Engineer: The target is a helix-turn-helix protein from Bacteroidales, possibly just one domain of it: MEELRIKEILKQQGKTMQDLADMIGINRVNLSNSLNGNPTLERLKQVADSLNVSVKDLFRETKKEGIEIFGLIKINEDIWIVDNFPTLEQVFSQVKSLQEKESK

The starting design is a 74-residue minibinder: DELKYIIEIFQEFVKHIIELFKKSDKNKKFKRVIVILLFKFKGYIYLMVFEGERNDGGISSSFYFKRYKEEELQ

Modelled complex:
């Protein structure tokens, strides 16, 4: 199952993968191969701009649909209760921010 | 499969925490981390526990995983 929901966005907009390739100015096969592999941020930005969405909107939240999460994360004396994926992502962001401060 | 996907989410989070432990060694800001996550998906509940601790001998960590069929937890 694809990490990216680009086909679903195209369907919602009444467009095809060929239409997207034309808007970006590249071959459809090259576009498909790059999106199925390890696309660069630049490629994802081209796709997002062409579809008038943000880069984060390209990522599949439907892979998380039907998965309920509940948990607890304790870092030293700080406690975080996690009951949805957006909250888990917020904890990821806070941990990453602390990581960047520590490494300078 | 869905199990592999759930495990990958947990492992990615734990990887970031371990990296934070390693990078914060000089300041010793992170002494202990406990992550307990339950994922409910397709009639199963997945319990995943990560525990990391910094002590005199360095950094120690453990990982625990258990799957329960939802009907057994009522």

Where do they meet?

Analyst: The binder's first strand pairs with the target strand running from Glu68 to Ile75, while its first helix lies against the target's helical surface around Phe85, Phe92 and Gln99. All structures and outcomes here are a model's predictions, and real binding may differ.

Engineer: The first round mutates the binder with Glu19Lys, Asn27Thr and Phe30Tyr. What do the original residues touch?

Analyst: Glu19 hydrogen-bonds to target Gln99, Asn27 to target Glu102, and Phe30 rests on target Ile75 and Leu98. The variant comes out ahead in the prediction and is kept. Both hydrogen bonds go, but Lys19 lies against Gln99 and Tyr30 against Ile75 and Glu102. Binder Lys40 gains a salt bridge to target Glu68. Swapping negative charge for positive may suit this acidic site.

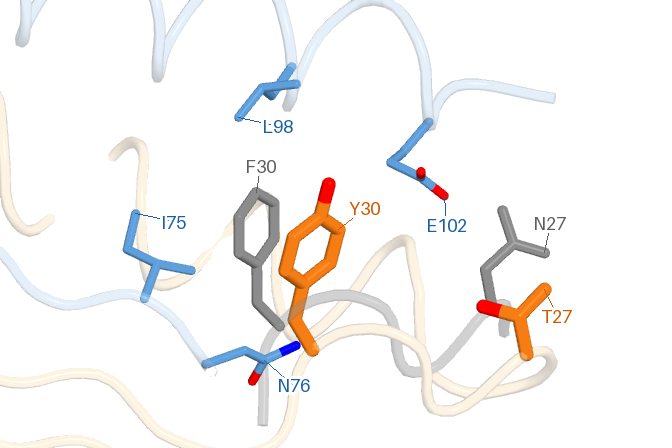
Phe30Tyr and Asn27Thr near target Ile75, Leu98 and Glu102, with old side chains gray, new ones orange and target residues blue. Dashes in these pictures mark polar contacts in a single prediction; the description keeps to bonds found in a majority of the models.

Engineer: What about Leu20Phe with Ile34Asp?

Analyst: Leu20 touches target Leu98, Gln99 and Glu102, and Ile34 pairs its backbone with target Lys74. The predicted effect is strongly negative, with no reliable placement of the binder. The ring may crowd the helix, and aspartate generally favors strands poorly, but neither cause is established.

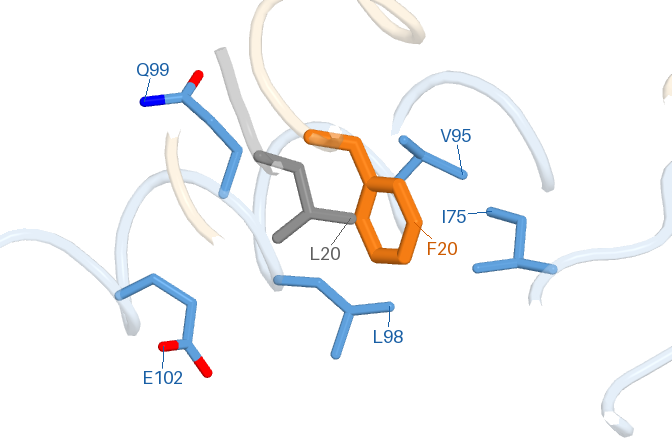
Leu20Phe laid onto the earlier design's pose, near target Leu98, Gln99 and Glu102.

Engineer: How do Leu38Arg, Phe39Val and Phe41Tyr fare?

Analyst: Leu38 pairs with the backbone of target Phe70. Phe39 touches target Ile67 and Ile69, and Phe41 also meets Ile67. This version is predicted to bind more tightly and becomes the best design so far. Its contacts are unchanged and don't explain the gain, though valine suits strands well.

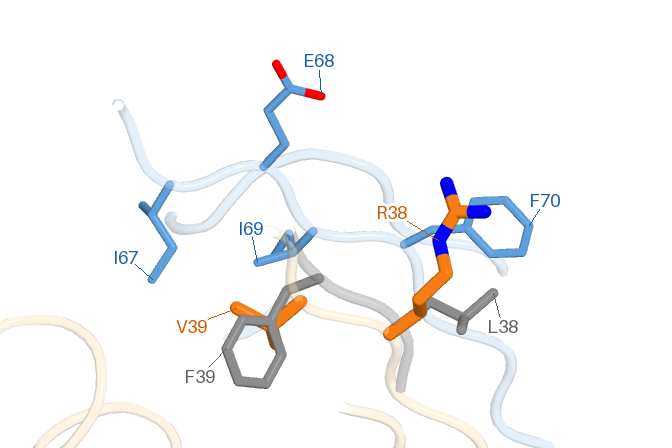
Phe39Val and Leu38Arg beside target Ile67, Ile69 and Phe70.

Engineer: And Glu2Met with Ile6Thr, early in the helix?

Analyst: Glu2 only grazes target Ile67, while Ile6 contacts both it and target Phe85. The predicted effect is positive, so both carry forward. Met2 now covers Ile67 and Phe85, and Thr6 keeps Phe85. A flexible, nonpolar methionine probably suits that oily patch better than glutamate.

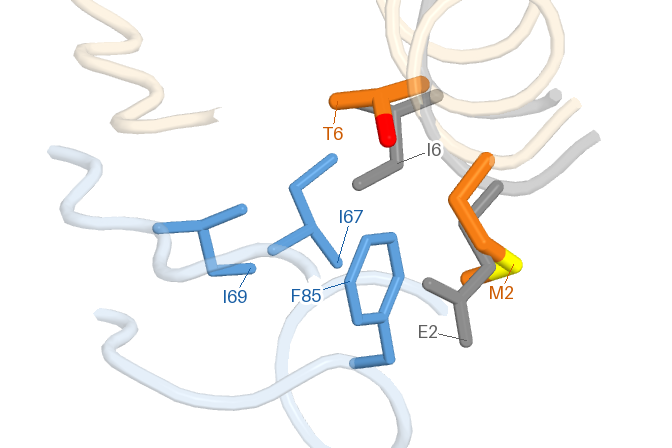
Ile6Thr and Glu2Met near target Ile67 and Phe85.

Engineer: What happens with Met2Val, Ile9Met and Lys19Ser?

Analyst: Met2 covers that patch, Ile9 touches target Leu88, and Lys19 meets target Gln99. The variant comes out behind in the prediction. Met9 spreads to target Phe85, Glu89 and Phe92, but Val2 loses Phe85, Ser19 loses steady contact, and binder Glu12 and His16 leave Phe92. Met9 may be displacing its neighbors.

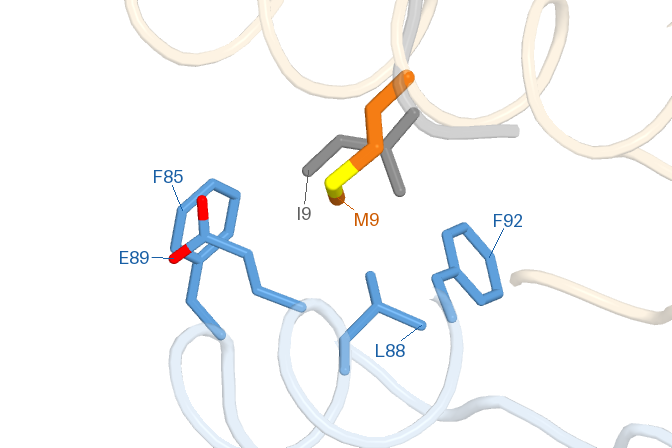
Ile9Met among target Phe85, Leu88, Glu89 and Phe92.

Engineer: Next come Tyr5Phe and Arg32Leu.

Analyst: Tyr5 rests on target Phe85 and hydrogen-bonds to target Glu89, while Arg32 makes backbone bonds with target Asn76. The result is expected to be a much weaker binder. Leu32 keeps those bonds, but Phe5 has no hydroxyl for Glu89, and binder Lys23 loses its hydrogen bonds to target Gln99. The missing polar contacts may matter, though either mutation could be responsible.

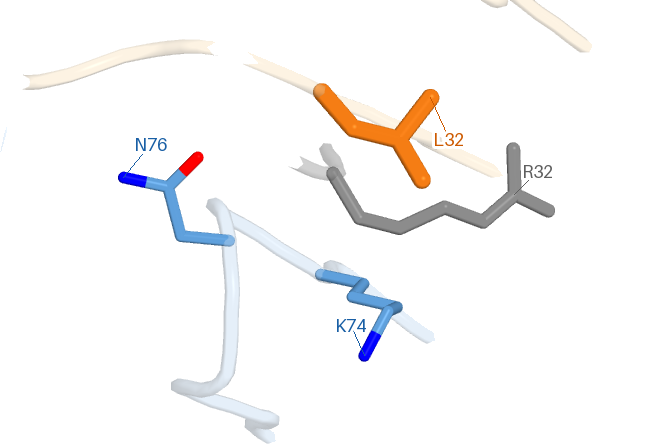
Arg32Leu beside target Lys74 and Asn76.

Engineer: What do Val35Ile and Leu37Val do to the strand?

Analyst: Val35 sits against target Ile73, and Leu37 brushes target Ile69, Phe70 and Gly71. The pair comes out far behind in the prediction. Ile35 keeps Ile73 and Val37 meets target Leu88, but binder Phe13 loses Ile73 and binder Ile9 loses Leu88. Reshaping the strand's side chains seems to disturb how the helix settles.

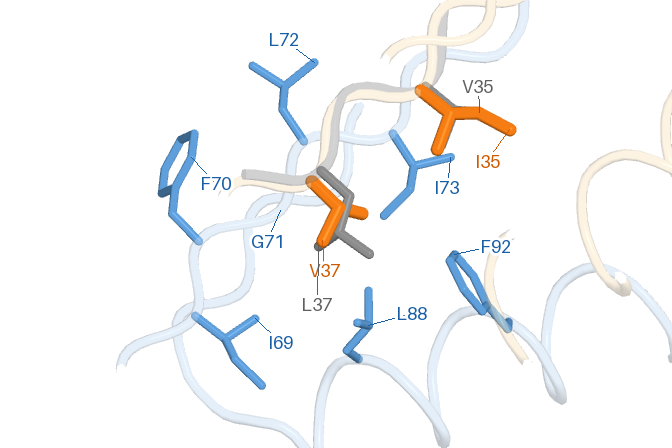
Leu37Val and Val35Ile near target Ile69, Gly71, Ile73 and Leu88.

Engineer: How about Val33Ala and Gly52Ile?

Analyst: Val33 makes only glancing contact with target Lys74 and Ile75, and Gly52, on the second strand, has no steady target contact. A stronger binder is expected, and both mutations stay. Ala33 and binder Ile17 now nestle against Ile75, perhaps because alanine leaves room. Ile52 remains off the interface but could steady the fold.

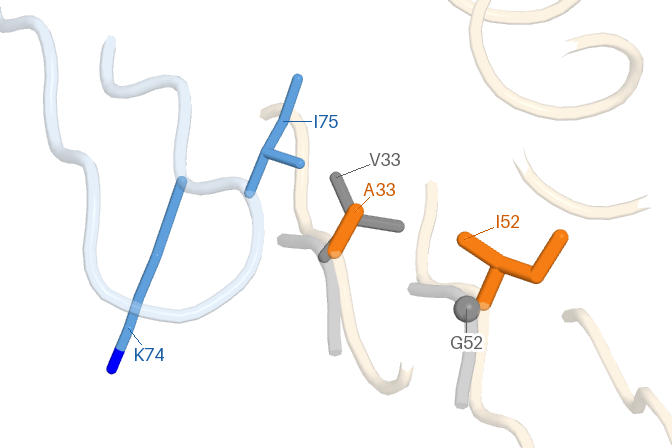
Val33Ala and Gly52Ile, with target Lys74 and Ile75.

Engineer: This round combines Phe13Met, His16Tyr and Tyr30Phe.

Analyst: Phe13 sits among target Ile73, Leu88, Val91, Phe92 and Val95. His16 touches target Phe92, Lys96 and Gln99, and Tyr30 touches target Ile75. The prediction is about level, so none is adopted. Met13 loses Leu88 and Val91, Tyr16 keeps histidine's partners, and Phe30 adds target Leu98 and Glu102. Gains and losses may cancel.

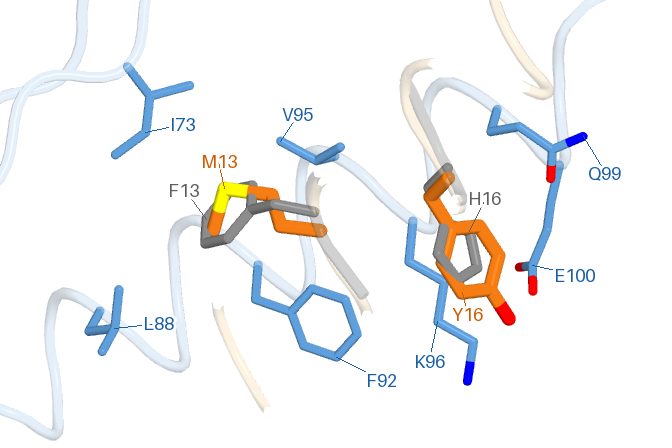
Phe13Met and His16Tyr near target Ile73, Phe92, Val95 and Gln99.

Engineer: And Phe13Leu, Ile17Tyr and Lys31Glu?

Analyst: Phe13 fills that hydrophobic pocket, Ile17 contacts target Ile75 and Val95, and Lys31 bonds to target Asn76 through the backbone. Predicted binding is far weaker. Glu31 keeps its bond and Tyr17 adds target Ile73, but Leu13 reaches only target Phe92 and Val95. Leucine may underfill the pocket, although the bulky tyrosine or reversed charge could also hurt.

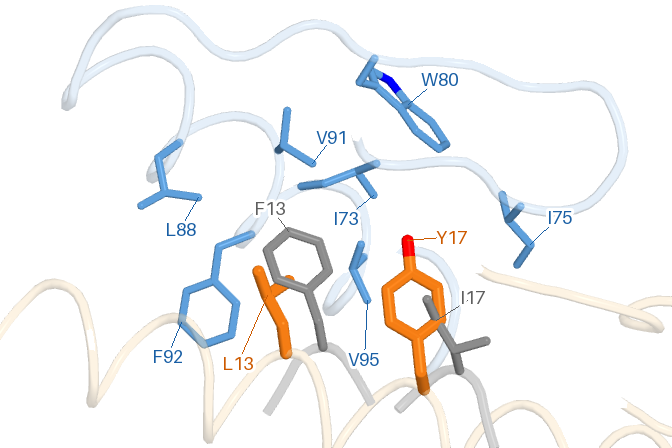
Phe13Leu and Ile17Tyr near target Ile73, Ile75, Phe92 and Val95.

Engineer: What follows from Leu20Ile, Arg32Lys and Ile36Gln?

Analyst: Leu20 now touches target Ile75, Gln99 and Glu102. Arg32 and Ile36 pair with the backbones of target Asn76 and Leu72. The predicted effect is large and negative. The pairing survives, but Ile20 meets only target Leu98 and Gln99, and binder His16 and Lys23 lose Gln99. Isoleucine's branching near the backbone may fit this helix position poorly, though the strand mutations could contribute.

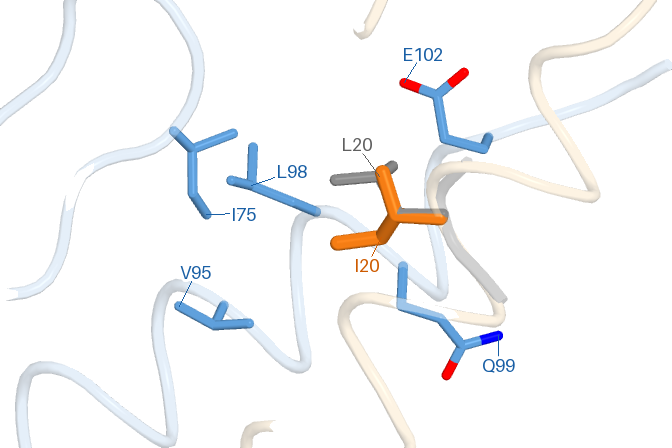
Leu20Ile near target Ile75, Leu98, Gln99 and Glu102.

Engineer: Then Asp1Ser, Lys23Ala and Ile36Val?

Analyst: Asp1 has no lasting target contact, Lys23 hydrogen-bonds to target Gln99 and touches target Glu102, and Ile36 pairs with target Leu72. This variant is predicted to bind more tightly and becomes the best design so far. Ser1 stays free and Val36 stays paired. Ala23 meets target Glu102 and Ser103, while binder Ser24 and Tyr30 also reach Glu102. A closer fit may outweigh the lost hydrogen bonds and binder Lys29's lost salt bridge to Glu102.

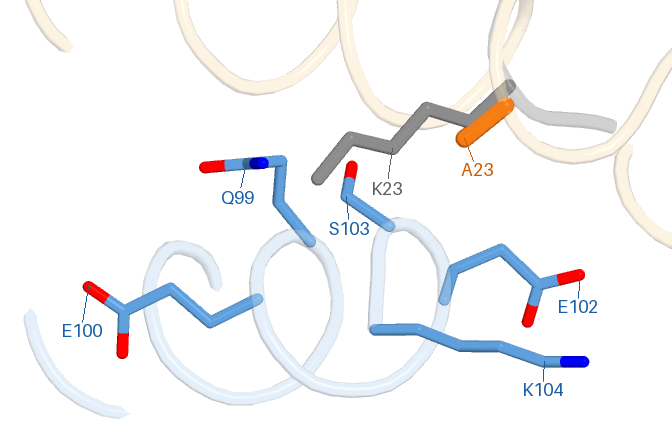
Lys23Ala near target Gln99, Glu102 and Ser103.

Engineer: What about Phe13Leu alongside Leu20His and Ala23Asn?

Analyst: Phe13 occupies its pocket, Leu20 spans target Ile75, Leu98, Gln99 and Glu102, and Ala23 meets target Glu102 and Ser103. The combination falls far behind in the prediction. Leu13 again keeps only target Phe92 and Val95. His20 retains Leu98 and hydrogen-bonds to Val95's backbone, while Asn23 loses steady contact. Packing appears to loosen along the helix.

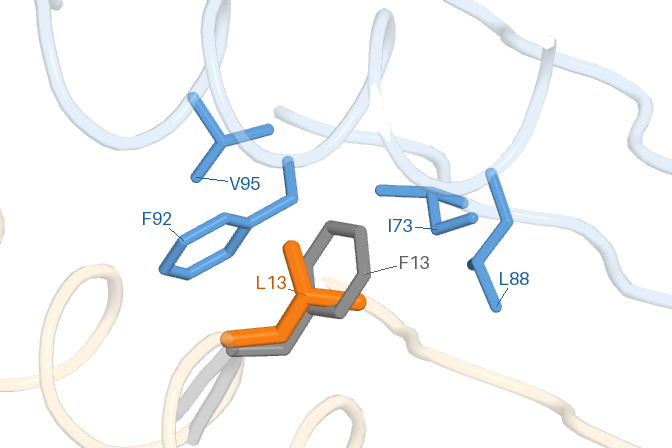
Phe13Leu near target Ile73, Leu88, Phe92 and Val95, with the old binder laid onto the new pose.

Engineer: How do Tyr5Arg and Val36Leu compare?

Analyst: Tyr5 touches target Phe85 and bonds to target Glu89, and Val36 pairs with target Leu72. Predicted binding hardly changes, so neither is kept. Arg5 retains Phe85 and forms a salt bridge with Glu89, plausibly doing tyrosine's job. Leu36 adds target Phe70, while binder Ile34 loses its packing against target Lys74.

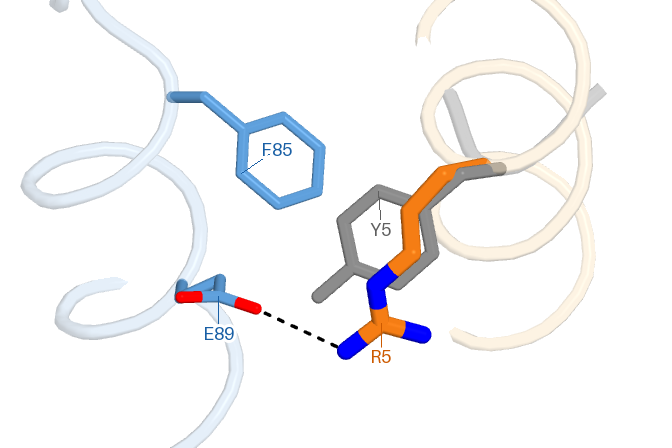
Tyr5Arg beside target Phe85 and Glu89.

Engineer: And His16Tyr with Leu20Ala?

Analyst: His16 contacts target Phe92, Lys96 and Gln99, with Leu20 spanning target Ile75, Leu98, Gln99 and Glu102. The expected result is a weaker binder. Tyr16 loses Gln99, and Ala20 keeps only Leu98. Since Tyr16 appeared earlier in a neutral variant, alanine's short reach is the likelier cause.

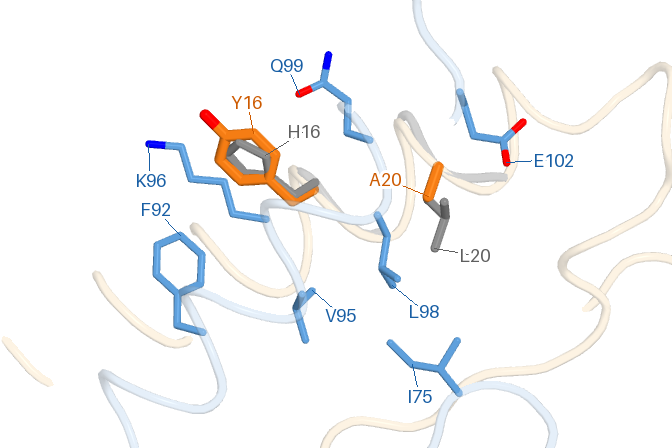
His16Tyr and Leu20Ala near target Phe92, Lys96, Leu98 and Gln99.

Engineer: What do Glu12Lys and Glu72Asp change?

Analyst: Glu12 leans on target Phe92, while binder Glu72 sits in a loop without steady target contact. The prediction stays about even, and neither carries forward. Asp72 remains free and Lys12 keeps Phe92, suggesting this contact depends on the side chain's carbon stem more than its charge.

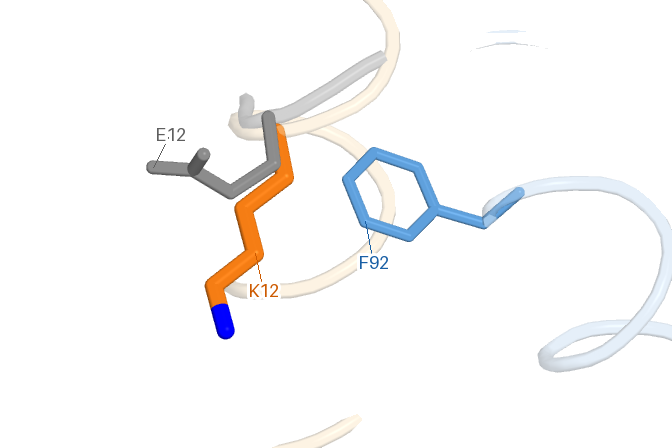
Glu12Lys beside target Phe92.

Engineer: How about Ile18Thr, Val36Leu and Met48Leu?

Analyst: Only Val36 holds the target steadily, pairing with its Leu72. The predicted effect is neutral, and the best design so far stands. Thr18 and Leu48 stay off the interface. Leu36 again gains target Phe70 as binder Ile34 loses packing on target Lys74, apparently an even trade.

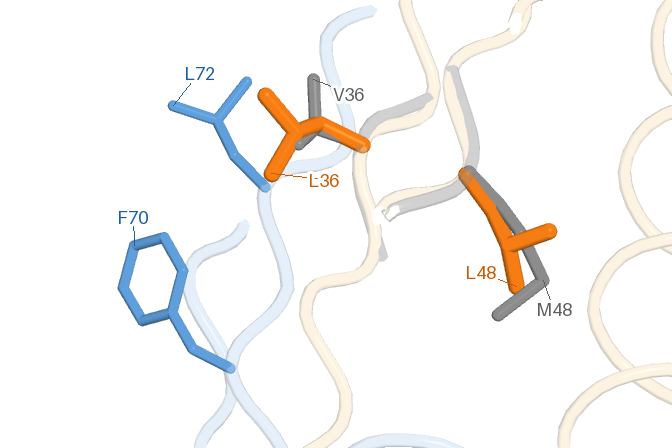
Val36Leu and Met48Leu, with target Phe70 and Leu72.

Engineer: Which design is best overall?

Analyst: The one from round twelve, which also carries the mutations from rounds one, three, four and eight. It comes out far ahead of the start in the prediction, with a confidently modelled interface: SMLKYTIEIFQEFVKHIIKLFKASDKTKKYKRAIVVLRVKYKGYIYLMVFEIERNDGGISSSFYFKRYKEEELQ

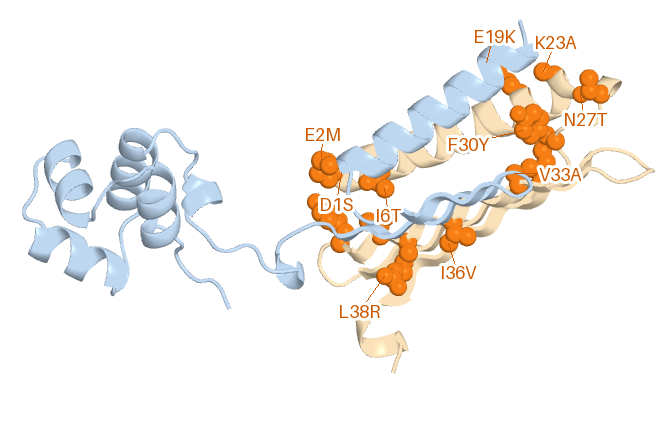
The final complex, with the target pale blue, the binder pale orange and side chains that differ from the start as orange spheres.

Engineer: So what does this target want from a binder?

Analyst: The predictions favor a strand paired along target Glu68 to Asn76, beside a helix covering the hydrophobic surface. Since mutations always come in groups, individual preferences are inferences.

At the binder's center, they favor large nonpolar Phe13 in the pocket around target Ile73 and Phe92, with methionine possibly tolerated, and Leu20 reaching from target Ile75 to Glu102. Nonpolar Met2 suits target Ile67 and Phe85, and position 5 seems to need a side chain that also bonds to target Glu89, such as tyrosine or arginine. Small alanines fit at binder positions 23 and 33, while position 12 accepts either charge and 36 takes valine or leucine.

The predictions argue against leucine at binder position 13, aspartate at 34, and reshaping Val35 and Leu37 together. Replacing Leu20 or Arg32 also calls for caution, as every variant that does so is predicted to bind more weakly.